# Designing a minibinder for a helix-turn-helix protein

A phenylalanine flanked by an acidic and a basic residue marks one end of the binding site on this target, a helix-turn-helix type 11 domain-containing protein from Arcobacteraceae.

Target: MEEKYFDLKFLLLEKLNLIEELSFIEAKKEKFESNDIVTSTRILTLIQNGTFTSSELAKKLNISRQAIHKSINNLCSKGYLLLHNEETIKKNKHIYITEKGKELLICRNNVMKKVEKTVKEKIGKDDFLKLKELLKKDWD

Starting binder, 76 residues: SKKEEDDKQFAITLLSQLLEIIAYFLSSVGDSPKVEAFKKEISEIMSKNNPEDLSAEEVLAAYRELRKKLRKFAYN

Here is the predicted structure of the unmutated complex.
Amino acid sequence: MEEKYFDLKFLLLEKLNLIEELSFIEAKKEKFESNDIVTSTRILTLIQNGTFTSSELAKKLNISRQAIHKSINNLCSKGYLLLHNEETIKKNKHIYITEKGKELLICRNNVMKKVEKTVKEKIGKDDFLKLKELLKKDWD
Amino acid sequence: SKKEEDDKQFAITLLSQLLEIIAYFLSSVGDSPKVEAFKKEISEIMSKNNPEDLSAEEVLAAYRELRKKLRKFAYN
């Protein structure tokens, strides 16, 4: 038998890597920086959906507060986020998404729709929908 | 430019992730002449493509070549 072996982890990693490339290709066609579209939107999505402090973000993303502070400062410098001081909240500034940040999220959603269309066209609609159905199930 | 540098950093990220995937795959296969030949192909591509010296498009070209080789070896 062949020495080759590929498990589920390899398959998922290799397909995620492909999806990231496809996302980059589509993002280059947009008005925002491609890297902002493909890498920065998880934080923006959490803030849009009601996560307002860096400590909440660090918990939800399971990363250090230092890493979150660096990411938030970068997103603020690009105009996607605003920090607002709360007089009653010590050490925790509230983080708000700007109109530019909301536009970035819309752009990212459109990019991902195009990526999914590419995958659908390659493997067929029925197989694509079945794949997403299987991924949504509990595996634990 | 800023855009070129950003594109290059993303391409390097893709390449780095692919190299980790290749390493993971290689850790799960045994030794054989075919595996050694594959390892040599990967090393040759990387020795010719130092990302520090490349444009974003050249990094992506190396990334796509490595990905194609990995897929051919893993699935065929």
């Amino acid at each position: 038998m062949e020495e080759k072996y590929f498990d589920l982890k390899f398959l998922l990693l290799e397909k995620l890597n492909l999806i990231e490339e496809l996302s980059f290709i589509e993002a280059k066609k947009e008005k925002f920086e491609s890297n902002d579209i493909v890498t920065s939107t998880r934080i923006l999505t959490l803030i849009q959906n009601g996560t307002f402090t860096s400590s909440e973000l660090a918990k939800k993303l399971n990363i250090s507060r230092q890493a979150i502070h660096k990411s938030i400062n970068n997103l603020c410098s690009k105009g996607y986020l605003l920090l607002h001081n709360e007089e009653t909240i010590k050490k925790n500034k509230h983080i708000y998404i700007t109109e530019k940040g909301k536009e970035l999220l819309i752009c990212r959603n459109n990019v991902m729709k195009k990526v999914e269309k590419t995958v659908k066209e390659k493997i067929g609609k029925d197989d694509f929908l079945k794949l997403k159905e299987l991924l949504k199930k509990d595996w634990d | 430019s800023k855009k070129e540098e950003d594109d290059k950093q993303f391409a390097i990220t893709l390449l780095s992730q692919l190299l980790e995937i290749i390493a993971y795959f290689l850790s799960s296969v045994g030794d054989s002449p075919k595996v050694e030949a594959f390892k040599k192909e990967i090393s040759e591509i990387m020795s010719k493509n130092n990302p520090e010296d490349l444009s974003a498009e050249e990094v992506l070209a190396a990334y796509r070549e490595l990905r194609k080789k990995l897929r051919k070896f893993a699935y065929n």

All structures and binding outcomes here are computed, not measured. Each variant is compared with the reference, the best design so far. Edits are always to the binder.

## 1. Leu18Glu + Gly30Val + Ala74Ile

Problem: Do these edits tighten or loosen binding?

Solution: They loosen it greatly, by prediction. Leu18 in helix 1 grazes target Asn17, loop Gly30 has no lasting contact, and Ala74 in helix 3 rests on target Phe10. Isoleucine might crowd that spot, but the variant cannot be placed reliably, leaving the cause open.

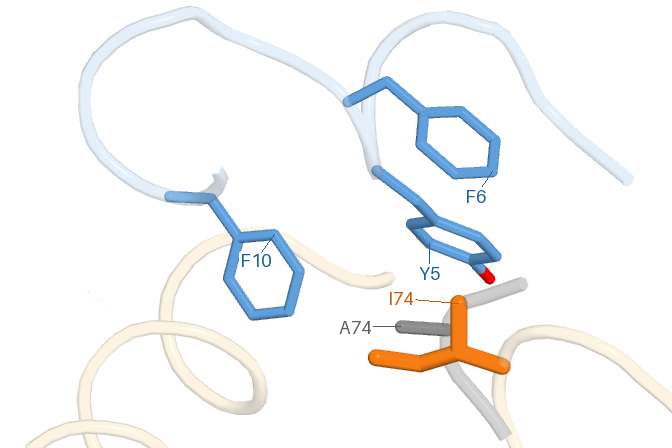
Ala74Ile near target Tyr5, Phe6 and Phe10, with the old side chain gray, the new one orange and target residues blue. In every panel, a dashed line is a polar contact in that particular model; only those that persist from model to model count as bonds in the text.

## 2. Leu14Phe + Gln17Arg + Arg67Asn + Phe73Met

Problem: Tighter or looser binding after these edits?

Solution: Predicted looser. In the reference, Leu14 lies against target Glu20 and Glu21, Gln17 hydrogen-bonds to Glu20, and Phe73 hardly participates. Neutral asparagine cannot reproduce Arg67's salt bridge with target Glu14, though no dependable complex emerges to support that explanation.

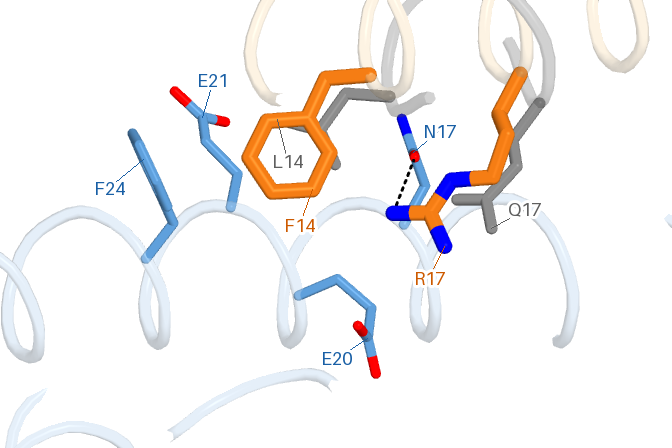
Leu14Phe and Gln17Arg near target Asn17, Glu20, Glu21 and Phe24.

## 3. Phe10Asn + Leu18Ile + Ile21Arg + Arg67Asn

Problem: Does this variant bind the target better?

Solution: No, much worse in the model, and its placement is uncertain. In the reference, binder Phe10 covers target Phe24, Val38 and Thr39, while Ile21 meets target Phe10 and Leu13. Polar replacements plausibly spoil both hydrophobic patches.

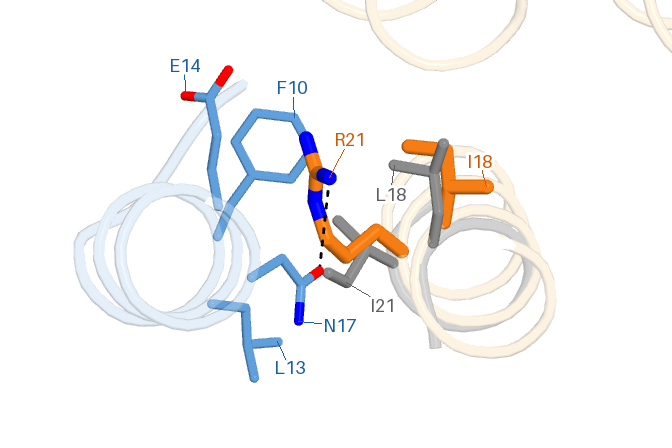
Ile21Arg and Leu18Ile near target Phe10, Leu13, Glu14 and Asn17.

## 4. Tyr63Trp

Problem: Does Tyr63Trp weaken binding?

Solution: No, it is predicted to strengthen it. This helix 3 position keeps its hydrogen bond to target Asn17 and its packing against Glu21, and now reaches target Leu18. The larger ring probably buries more hydrophobic surface. This becomes the reference.

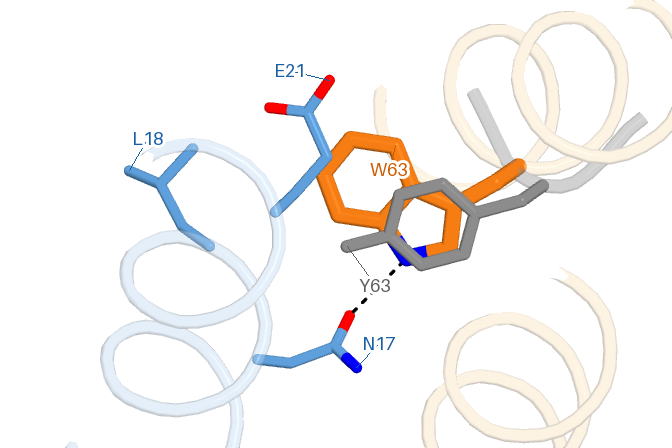
Tyr63Trp beside target Asn17, Leu18 and Glu21.

## 5. Phe25Met + Arg71Tyr

Problem: Does this pair undermine what the reference does well?

Solution: No, predicted binding keeps pace. Met25 touches target Phe10 as Phe25 does. Tyr71 gives up a salt bridge with target Glu14 but hydrogen-bonds to Glu14 and Lys15, removing a positive charge near that lysine. The effects may cancel, and the reference stays.

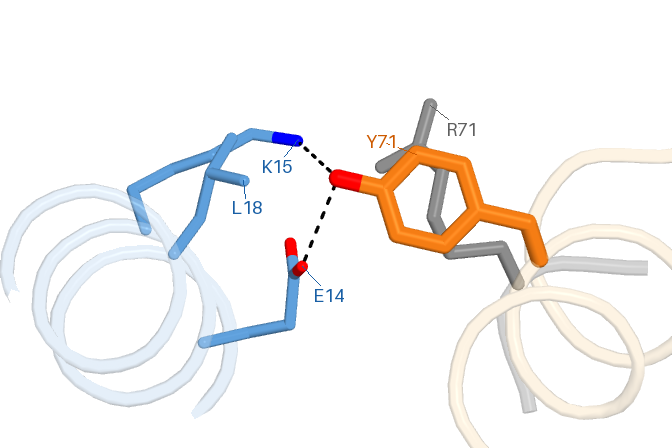
Arg71Tyr near target Glu14, Lys15 and Leu18.

## 6. Gln17Lys + Glu57Asp

Problem: Should I prioritize this variant for making?

Solution: Yes, predicted binding rises. Asp57 in helix 3 forms a salt bridge with target Lys28, where the reference's longer glutamate has no stable partner. Lys17, like Gln17, only brushes target Asn17 and Glu20, though its charge may suit that acid. Both edits carry forward.

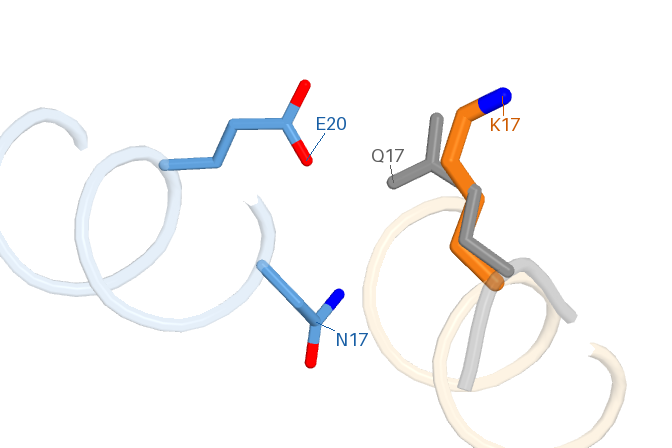
Gln17Lys near target Asn17 and Glu20.

## 7. Ala11Glu + Leu18Ile

Problem: With these edits, is binding tightened or loosened?

Solution: Loosened, by the look of the model. Where Ala11 skims target Phe24, Glu11 packs against it and pairs with Lys28, but also approaches target Glu21. Repulsion may outweigh the gain, and binder Arg64 loses its bridge to Glu21. Position 18 remains marginal.

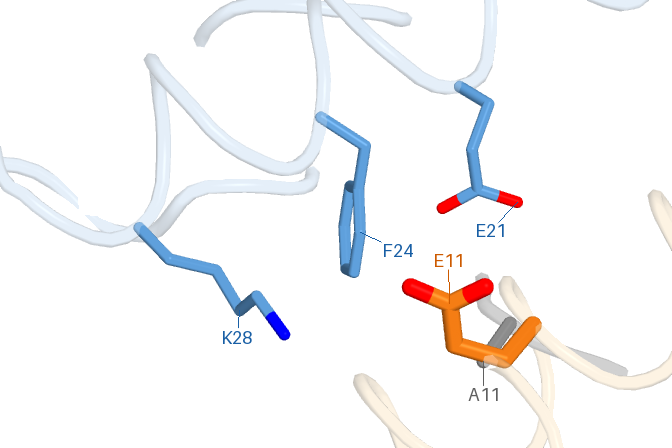
Ala11Glu near target Glu21, Phe24 and Lys28.

## 8. Lys3Asn + Ile21Thr + Arg67Tyr

Problem: Tighter or looser after these edits?

Solution: Tighter, as computed. Thr21 retains contact with target Phe10 and Leu13 while adding a hydrogen bond to Asn17. Tyr67 trades the salt bridge to target Glu14 for hydrogen bonding and packing, still touching Leu18. Loop position 3 shifts its hydrogen bond from target Glu30 to Glu33. The credit cannot be divided, and all three carry forward.

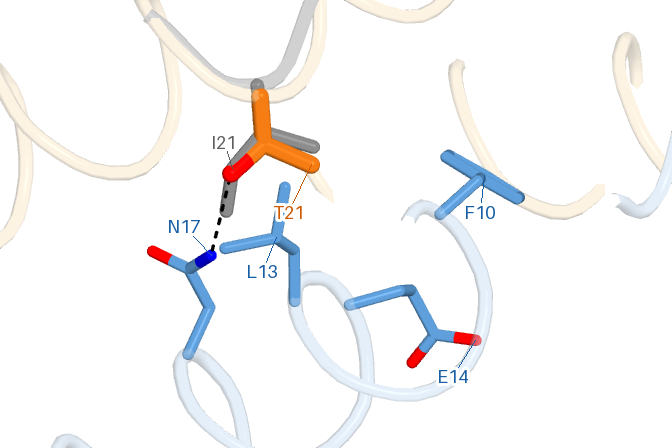
Ile21Thr near target Phe10, Leu13, Glu14 and Asn17.

## 9. Arg64His + Tyr67Pro

Problem: Does the binder bind better with this pair?

Solution: No, it is predicted to bind far worse. His64 reduces a salt bridge with target Glu21 to a hydrogen bond and packing. Pro67 abandons target Glu14 and Leu18, and may also distort helix 3, since proline lacks a backbone NH.

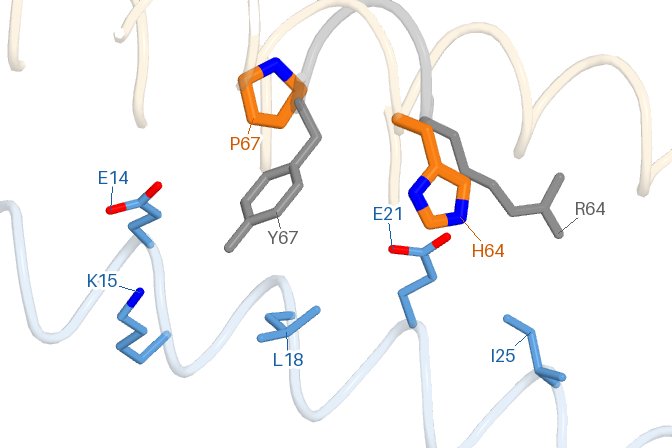
Tyr67Pro and Arg64His near target Glu14, Leu18 and Glu21.

## 10. Asn3Arg

Problem: Does Asn3Arg weaken binding?

Solution: No, modelled binding looks unaffected. Asn3's backbone hydrogen bond with target Glu33 gives way to packing there and bonds to the backbone of Lys28 and Glu30. This loop position seems tolerant, and asparagine stays.

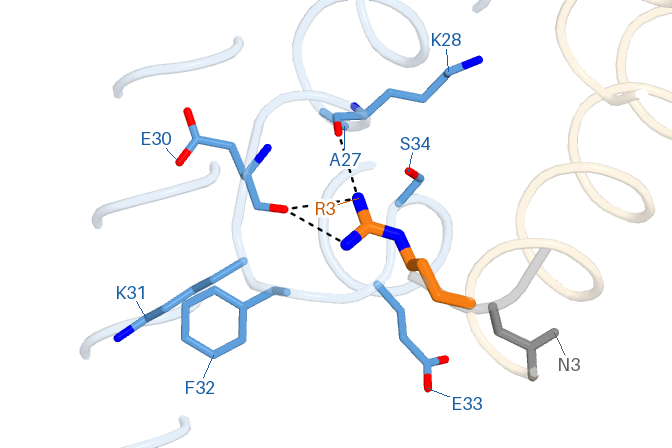
Asn3Arg near target Lys28, Glu30 and Glu33.

## 11. Ser28Gly + Trp63Lys

Problem: Do these edits undermine the reference's hold?

Solution: Yes, severely, the prediction says. Lys63 gains a salt bridge with target Glu21 and a hydrogen bond to Asn17, but loses Leu18. Charge may be a poor substitute for a broad ring. Position 28 scarcely engages either way, although glycine could destabilize helix 1.

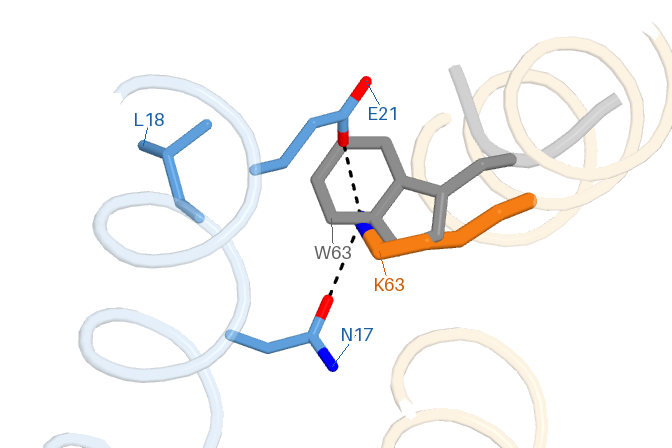
Trp63Lys beside target Asn17, Leu18 and Glu21.

## 12. Lys2Met + Trp63His

Problem: Should I prioritize this pair?

Solution: No, expected binding falls. His63 hydrogen-bonds to target Asn17 and Glu21, but its smaller ring misses Leu18. Met2 forfeits Lys2's contacts with the target loop from Glu30 to Phe32. Either loss could matter.

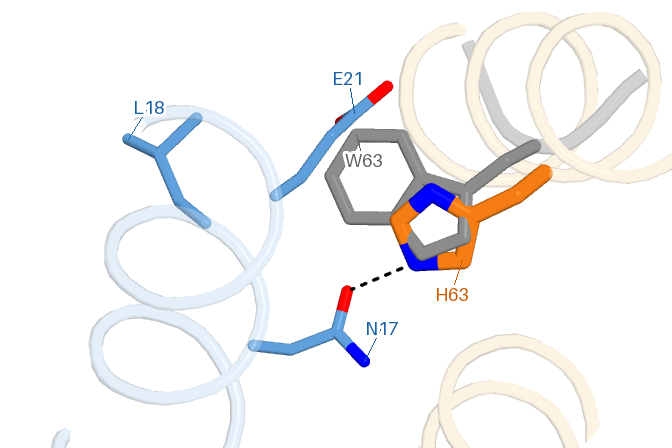
Trp63His beside target Asn17, Leu18 and Glu21.

## 13. Asp6Ser + Phe10Tyr

Problem: Is binding tightened or loosened here?

Solution: Tightened, in the model. Tyr10 preserves the packing against target Phe24, Val38 and Thr39. Ser6 grazes target Asn35, where Asp6 has no regular contact, and binder Leu60 newly reaches target Lys28. These small shifts do not clearly explain the gain. Both edits are kept.

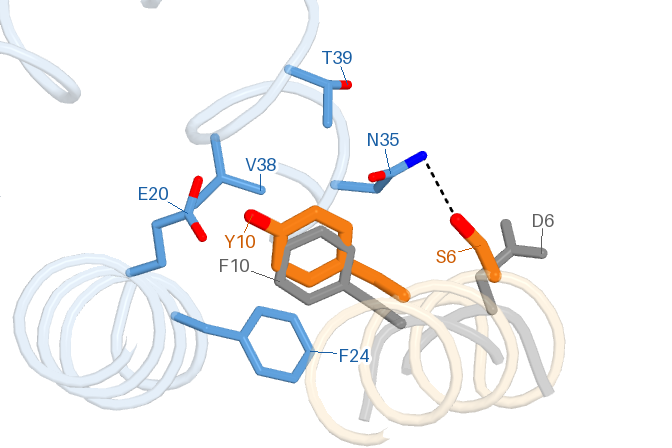
Phe10Tyr and Asp6Ser near target Phe24, Asn35, Val38 and Thr39.

## 14. Asp7Asn + Ala74Pro

Problem: Tighter or looser after this pair?

Solution: Much looser, by prediction. Asn7 stays against target Phe24 but swaps the Lys28 salt bridge for a hydrogen bond to Ser34. Pro74 moves from target Phe10 to Phe6, and binder Tyr75 also loses that Phe10 contact. Proline may disturb the end of helix 3.

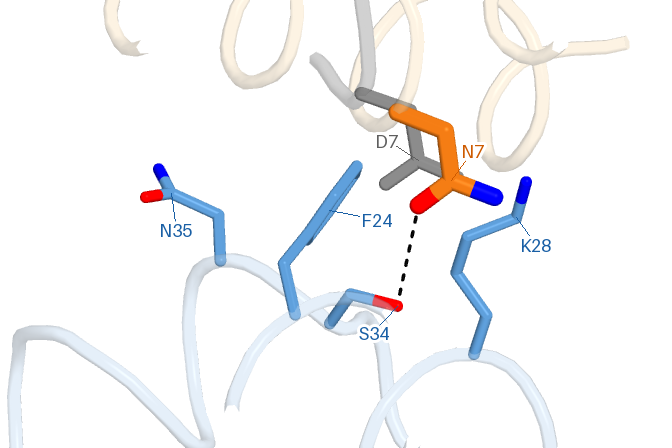
Asp7Asn near target Phe24, Lys28, Ser34 and Asn35.

## 15. Tyr10Ile + Lys34Leu + Leu60Gln + Leu70Phe

Problem: Does this variant bind better?

Solution: Yes, it is predicted to. Ile10 keeps target Phe24, exchanging Val38 and Thr39 for Ser34 and Asn35. Gln60 also keeps Phe24 and hydrogen-bonds to target Glu21 and Lys28, which leucine's side chain cannot do. Phe70 maintains contact with target Phe10, while position 34 in helix 2 remains peripheral. All four carry forward, their separate contributions unknown.

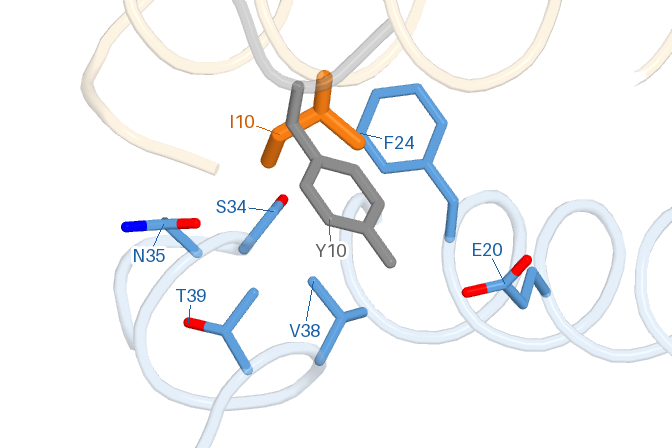
Tyr10Ile near target Phe24, Ser34, Asn35, Val38 and Thr39.

## 16. Ser1Leu + Leu14Lys + Leu18Tyr

Problem: Do these edits weaken binding?

Solution: Yes, sharply, as modelled. Leu1 loses serine's hydrogen bonds with target Lys28, Glu30 and Ser34. Lys14 adds a salt bridge to target Glu21, but puts charge beside Phe24, where leucine may fit better. Tyr18 stays against target Asn17, adding a backbone hydrogen bond, while binder Trp63 loses that neighbour.

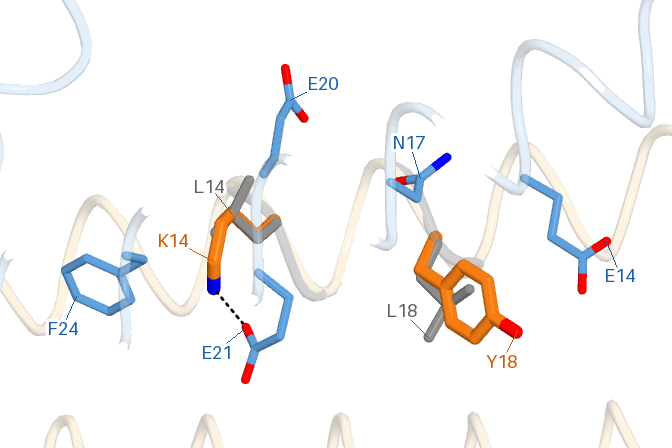
Leu14Lys and Leu18Tyr near target Asn17, Glu20, Glu21 and Phe24.

## What this target wants

Variant 15 is best overall, with a confidently modelled interface and predicted binding far better than the start's.

Final binder: SKNEESDKQIAITLLSKLLETIAYFLSSVGDSPLVEAFKKEISEIMSKNNPEDLSADEVQAAWRELYKKFRKFAYN

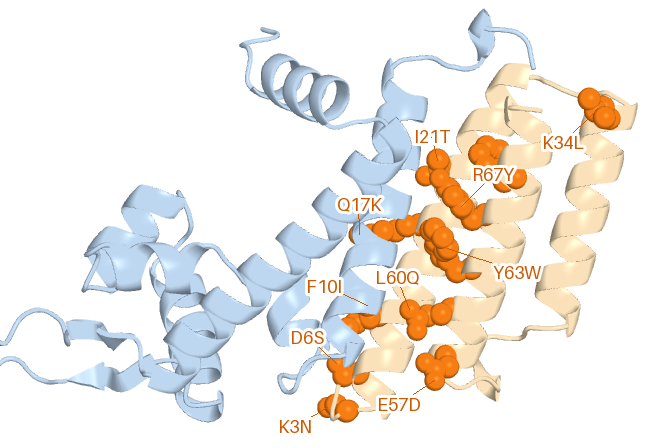
The final complex, with the target pale blue, the binder pale orange and side chains that differ from the start as orange spheres.

The predictions favor hydrophobic cover from helices 1 and 3: binder Ile10 and Leu14 on target Phe24, and Tyr24, Phe25 and Phe70 around target Phe10. Tryptophan at 63, reaching target Leu18, is the only gain traced to a single edit.

They also favor side chains that both pack and hydrogen-bond: Thr21 at target Asn17, Tyr67 at Glu14, and Gln60 at Glu21 and Lys28. In the final model, binder Asp57 pairs with target Lys28 and Lys17 with Glu20, while Ser1 holds the nearby target loop.

They disfavor proline in helix 3, small rings or lysine at 63, glutamate at 11, and charge at 14 or 21, although each was tried only alongside other edits. A new salt bridge is no guarantee of better predicted binding.